# An antibody against the helix and acidic loops of a HicB-like antitoxin

This site asks a binder to cover hydrophobic side chains while satisfying the charges around them. The target, a HicB-like antitoxin domain-containing protein from Gammaproteobacteria, presents a helix where valine and isoleucine lie among arginines and a lysine, flanked by loops bearing carboxylates and exposed backbone. All structures and effects on binding described here are computed predictions, not measurements.

Target sequence: MPYPAHITTIDEENGQKAHRIEIGDFDNLHVTATTKEEAVHRASEVLLRTLAIAAQKGERVPSPGALPVNDPDYIMICPLNPGSTPL

Starting antibody Fv: VH: EVQLVESGGGLVKPGGSLRLSCAASGFTFSDDDMHWVRQAPGKGLEWVSSIDWFEGRTYYADSVKGRFTISRDNSGNSLFLQMNSLRVEDTAVYYCARDERPISKDSKPENPGNWGQGTLVTVSS VL: QSVLTQTPSASGTPGQRVTISCSGSRSNIRDSYVYWFQQFPGAAPQLLIYRDNERPSGVPARFSGSKSDTSASLAISGLRSEDEAHYYCAAKDTSTGRMVFGGGTKVTVL

Numbering runs sequentially along each chain. Initially, heavy-chain Trp53 and Phe54 of CDR-H2 rest on the helix, while CDR-H3 lays Ile103 against target Phe26, Thr50 and Ala54. Each candidate is made from, and compared with, the best design so far, called the reference.

## CDR-H2 and the helix face

The first candidate has heavy-chain glycines in place of Glu55 and Ser104, and proline in place of Arg101. Its modelled complex appears far less stable than the reference. Glu55 had paired with target Arg42, and Ser104 had touched target Pro62. No reliable pose emerges, perhaps because glycine and proline alter the loop shapes.

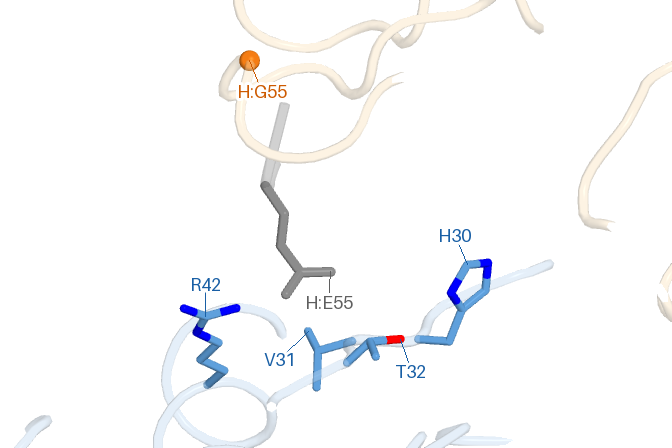
Glycine in place of heavy-chain Glu55, overlaid on the earlier pose near target Thr32 and Arg42, with the old side chain gray, the new orange and the target blue. The close-ups each come from a single predicted structure, whose polar contacts are dashed; a bond that most other predictions lack is treated as absent in the text.

With valine in place of heavy-chain Phe54, predicted binding trails the reference. The ring spanned target Val31, Glu45, Val46 and Arg49, whereas the shorter valine reaches only Val46, and the pose shifts.

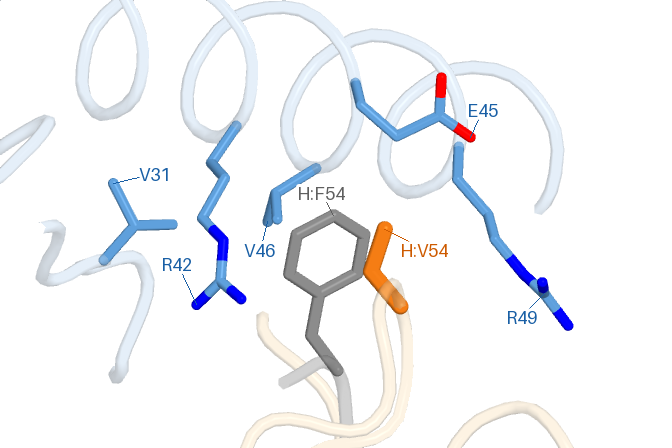
Valine in place of heavy-chain Phe54, beside target Val31, Val46 and Arg49.

For heavy-chain arginine in place of Phe54, aspartate in place of Glu55 and threonine in place of Pro102, plus light-chain arginine in place of Lys92, predicted binding is lower. The antibody shifts, and Arg54 hydrogen-bonds to target Asp27 and Thr50. These bonds probably fail to repay the lost aromatic packing and the lost salt bridge to target Arg42.

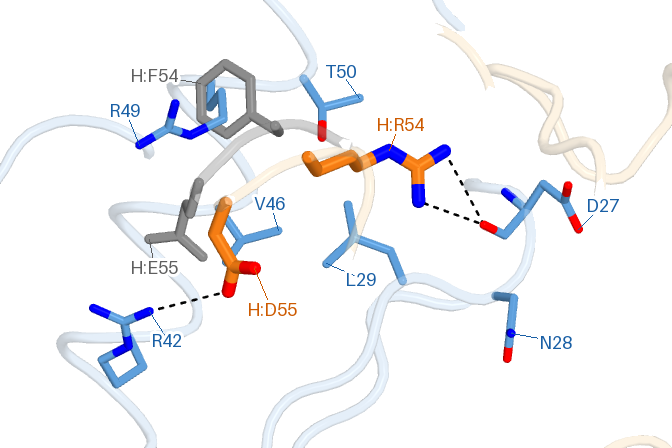
Arginine and aspartate in place of heavy-chain Phe54 and Glu55 near target Asp27, Arg42 and Thr50, with the old binder overlaid on the new pose.

## CDR-H3 between the acidic loops

Heavy-chain asparagine in place of Asp31, serine in place of Glu55 and arginine in place of Ser104 together bring a predicted affinity gain, making this the reference. Asn31 stays against target Ile53, Ser55 gives up the glutamate's contacts, and Arg104 only grazes the target. Neighbouring heavy-chain Lys105 settles onto target Phe26 and Asp27, which may help, but no single mutation can be credited.

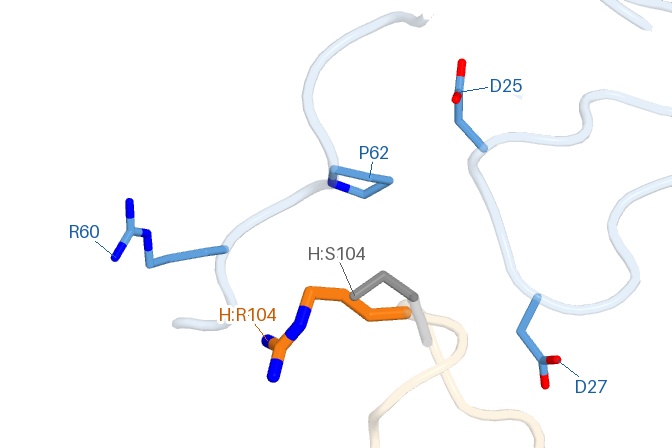
Arginine in place of heavy-chain Ser104, near target Asp27, Arg60 and Pro62.

The next candidate carries heavy-chain glutamine in place of Lys105, with light-chain lysine in place of Arg51, asparagine in place of Asp52 and tryptophan in place of Met99. Its modelled complex appears more stable, and all four are kept. Gln105 hydrogen-bonds to the target backbone at Phe26 as well as Gly24, a job suited to an amide that both donates and accepts. Heavy-chain Glu100 and Arg104 gain salt bridges to target Lys57 and Glu59, respectively. Light-chain Lys51 preserves a bridge to target Asp27, while the other two mutated residues make no lasting contact.

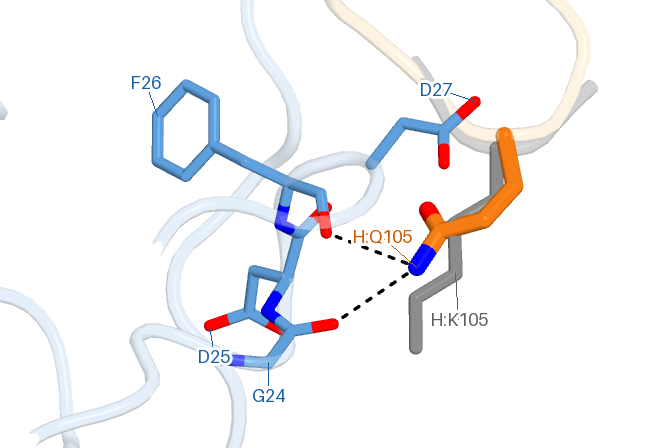
Glutamine in place of heavy-chain Lys105, beside target Gly24, Phe26 and Asp27.

With heavy-chain valine in place of Phe54, proline in place of Arg101, threonine in place of Arg104 and lysine in place of Gln105, predicted binding falls far behind the reference. The pose is uncertain, but shortening residues 54 and 104 plausibly loosens both the helix contact and the bridge to target Glu59.

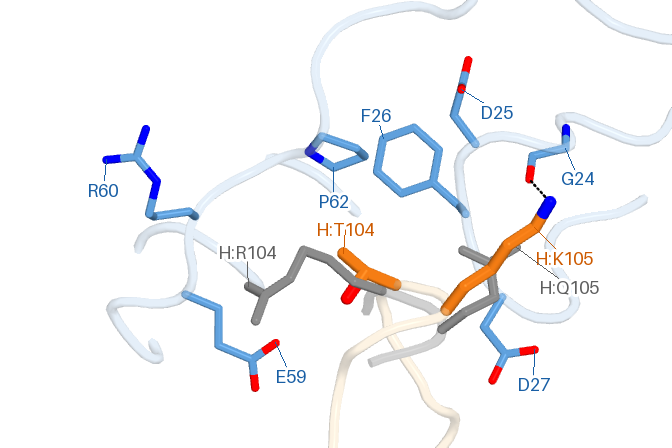
Threonine and lysine in place of heavy-chain Arg104 and Gln105, near target Phe26, Asp27 and Glu59.

## The helix and its flanking loops

For histidine in place of heavy-chain Trp53, predicted binding is much lower. The indole covered target Val46, Arg49 and Ile53. The smaller, more polar imidazole probably cannot, though there is no dependable pose to inspect.

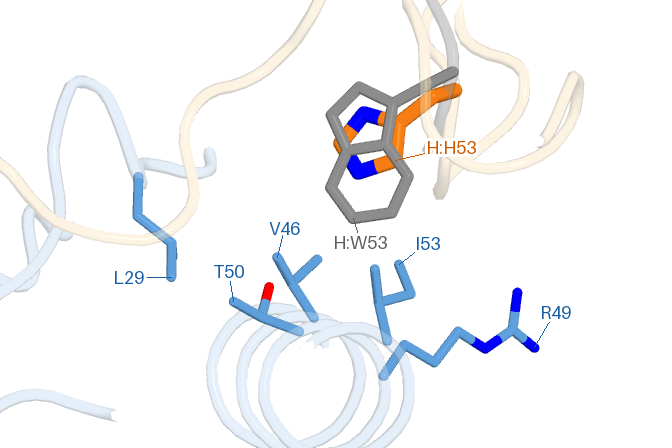
Histidine in place of heavy-chain Trp53, beside target Val46, Arg49 and Ile53.

Combining that histidine with heavy-chain tyrosine in place of Ser30, serine in place of Arg101 and lysine in place of Arg104 signals a large predicted affinity loss. The antibody again cannot be placed reliably. Losing Trp53 could suffice, so we learn little about the other mutations.

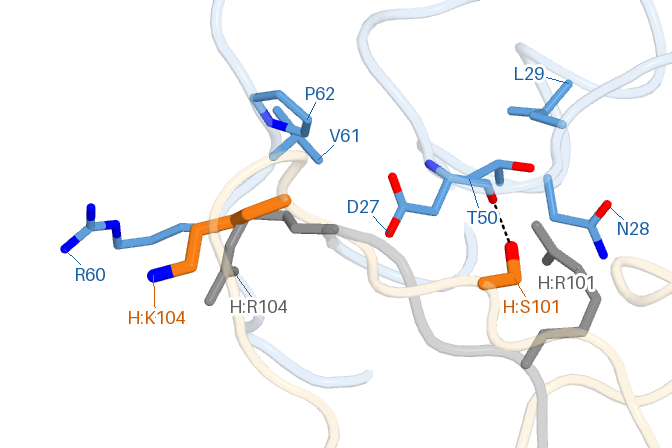
Lysine and serine in place of heavy-chain Arg104 and Arg101, near target Asp27, Thr50 and Pro62.

Carrying heavy-chain glutamine in place of Arg101, lysine in place of Pro102 and asparagine in place of Gln105, the modelled complex appears far less stable. Pro102 and Gln105 both lay against target Asp27. The new geometry is unresolved, but removing proline may loosen the loop, and the shorter amide may miss the target backbone.

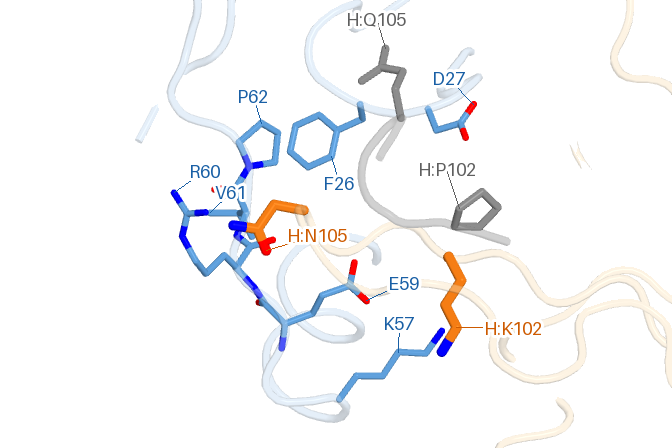
Asparagine and lysine in place of heavy-chain Gln105 and Pro102, overlaid on the earlier pose near target Phe26, Asp27 and Glu59.

With heavy-chain proline in place of Glu100, threonine in place of Arg101 and methionine in place of Arg104, plus light-chain arginine in place of Lys51, predicted binding trails by a wide margin. No clear pose forms, possibly because target Lys57 and Glu59 both lose their charged partners.

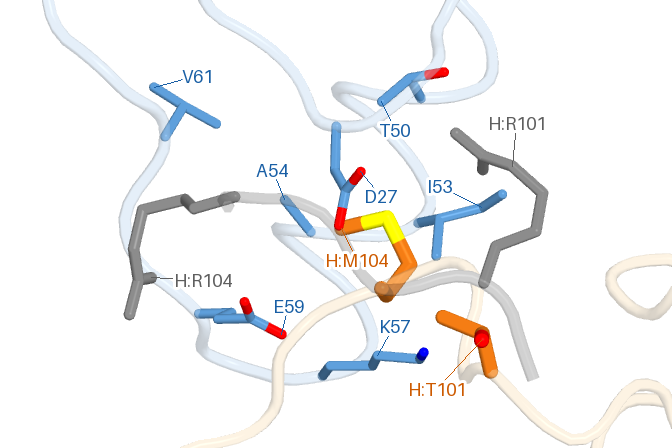
Methionine and threonine in place of heavy-chain Arg104 and Arg101, overlaid on the earlier pose near target Ile53, Lys57 and Glu59.

For glycine in place of heavy-chain Arg104 alone, expected binding is much lower. Arginine paired with target Glu59, hydrogen-bonded to the Arg60 backbone and leaned on Pro62. Glycine has no side chain to do this and adds flexibility, either of which could explain the unsettled pose.

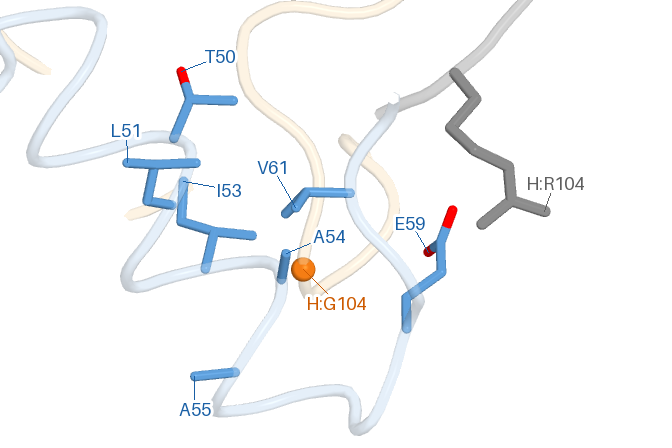
Glycine in place of heavy-chain Arg104, overlaid on the earlier pose near target Ala54, Glu59 and Val61.

The same glycine, with heavy-chain tyrosine in place of Asn31 and lysine in place of Gln105, plus light-chain serine in place of Tyr33, gives a predicted affinity loss. Gly104 only brushes the target, and Ser33 drops the tyrosine's hydrogen bond to target Asp27. However, Tyr31 covers target Thr50 and Ile53, and Lys105 pairs backbones with target Asp25, which may be why the loss is milder than with glycine alone.

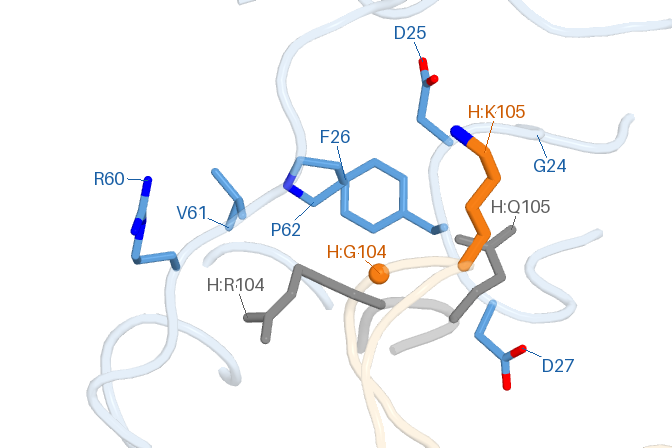
Glycine and lysine in place of heavy-chain Arg104 and Gln105, near target Asp25, Asp27 and Pro62.

## Along CDR-H3 and across to CDR-H2

Carrying arginine in place of heavy-chain Ser107, the modelled complex appears far less stable. Serine hydrogen-bonded to target Glu59, which the arginine hardly meets despite its complementary charge. The bridges to target Lys57 and Glu59 also disappear, suggesting that its bulk disturbs the loop.

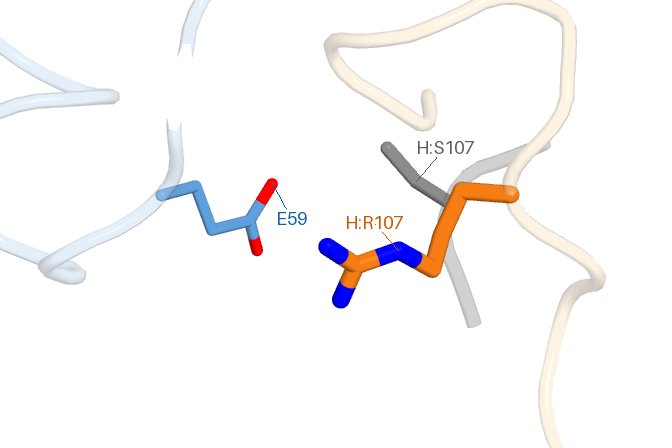
Arginine in place of heavy-chain Ser107, near target Glu59.

With phenylalanine in place of heavy-chain Gly113, predicted binding surpasses the reference, and the mutation is carried forward. Neither residue holds a target contact, so the contacts do not explain the gain.

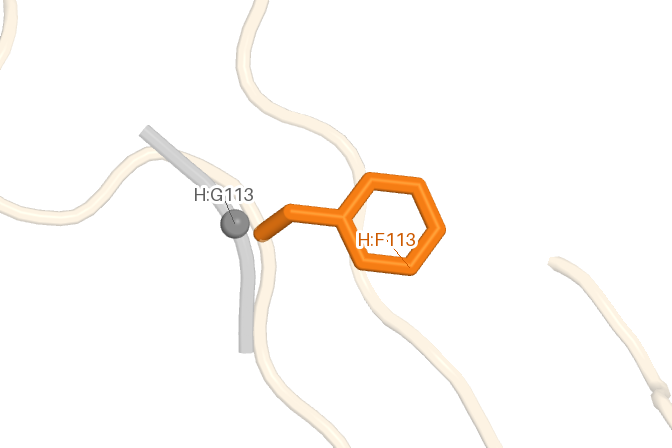
Phenylalanine in place of heavy-chain Gly113, with no target residue close enough to draw.

For tryptophan in place of heavy-chain Gln105, predicted binding is about steady, so the reference keeps glutamine. The hydrogen bonds to the backbone of target Gly24 and Phe26 survive, and added packing against Phe26 and Asn28 brings no evident benefit.

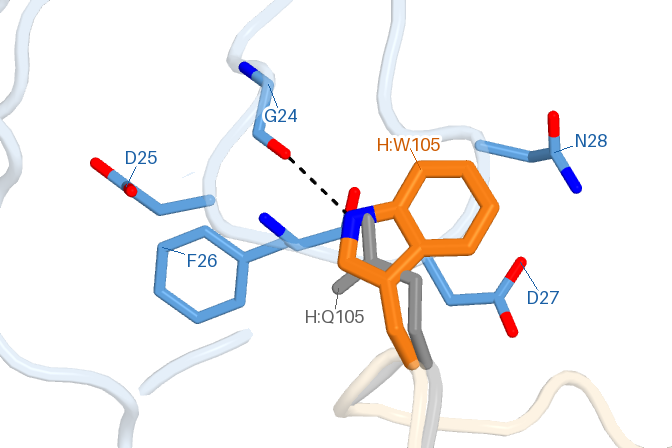
Tryptophan in place of heavy-chain Gln105, beside target Gly24, Phe26 and Asn28.

Heavy-chain aspartate in place of Asn31, phenylalanine in place of Pro102 and lysine in place of Arg104 point to a large predicted affinity loss. Asn31 had hydrogen-bonded to target Gln56, and Pro102 had rested on target Asp27. Lysine keeps arginine's charge but lacks its branched hydrogen-bonding head. Without a trustworthy pose, any of these could be responsible.

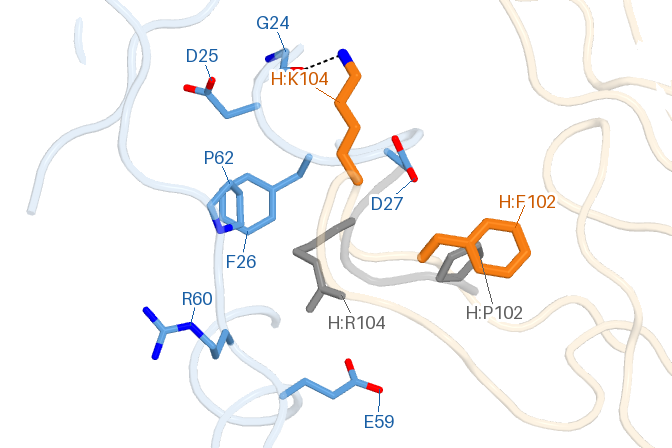
Lysine and phenylalanine in place of heavy-chain Arg104 and Pro102, near target Asp27, Glu59 and Arg60.

Carrying alanine in place of heavy-chain Phe54, the modelled complex appears far less stable. Packing against target Val31, Arg42, Glu45, Val46 and Arg49 gives way to just a backbone hydrogen bond to Arg49. A methyl group presumably leaves this patch uncovered.

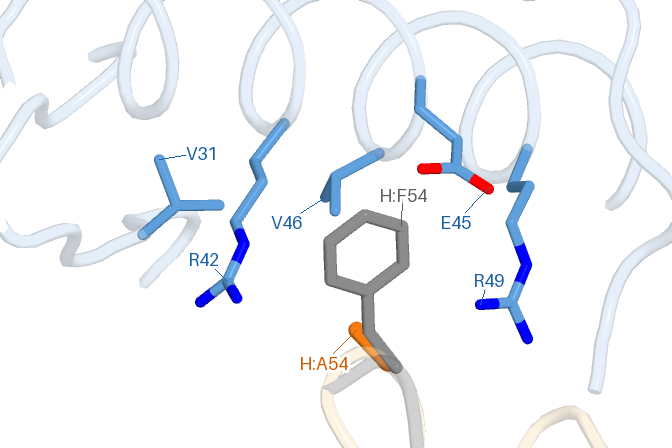
Alanine in place of heavy-chain Phe54, beside target Val31, Val46 and Arg49.

## The whole interface

The best design is the candidate that introduces heavy-chain Phe113, and it is predicted to bind far better than the start. It also retains heavy-chain Asn31, Ser55, Arg104 and Gln105, and light-chain Lys51, Asn52 and Trp99.

Final sequence: VH: EVQLVESGGGLVKPGGSLRLSCAASGFTFSNDDMHWVRQAPGKGLEWVSSIDWFSGRTYYADSVKGRFTISRDNSGNSLFLQMNSLRVEDTAVYYCARDERPIRQDSKPENPFNWGQGTLVTVSS VL: QSVLTQTPSASGTPGQRVTISCSGSRSNIRDSYVYWFQQFPGAAPQLLIYKNNERPSGVPARFSGSKSDTSASLAISGLRSEDEAHYYCAAKDTSTGRWVFGGGTKVTVL

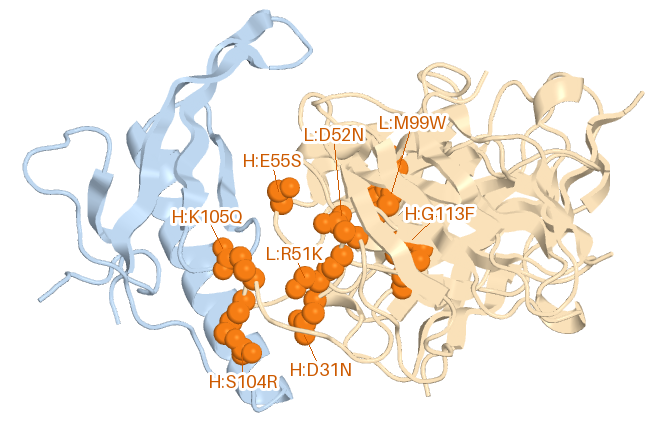
The final complex, with the target pale blue, the binder pale orange and side chains that differ from the start as orange spheres.

The predictions favor large aromatics at heavy-chain positions 53 and 54, covering the target helix around Val46 and Arg49. In CDR-H3 they favor arginine at 104 and a small hydrogen-bonding residue at 107, both facing target Glu59, and a residue at 105 that bonds to the target backbone, as glutamine and tryptophan do. Heavy-chain Glu100, Pro102 and Ile103 and light-chain Tyr33 add charge pairing, packing and hydrogen bonds, though none is tested alone. Phenylalanine is preferred to glycine at heavy-chain 113 without touching the target.

They argue against shrinking either CDR-H2 aromatic, stripping the side chain from heavy-chain 104, or adding an arginine merely because a carboxylate is near. Heavy-chain Arg101 also deserves caution: it makes little contact, yet every candidate replacing it fares far worse, although always alongside other mutations.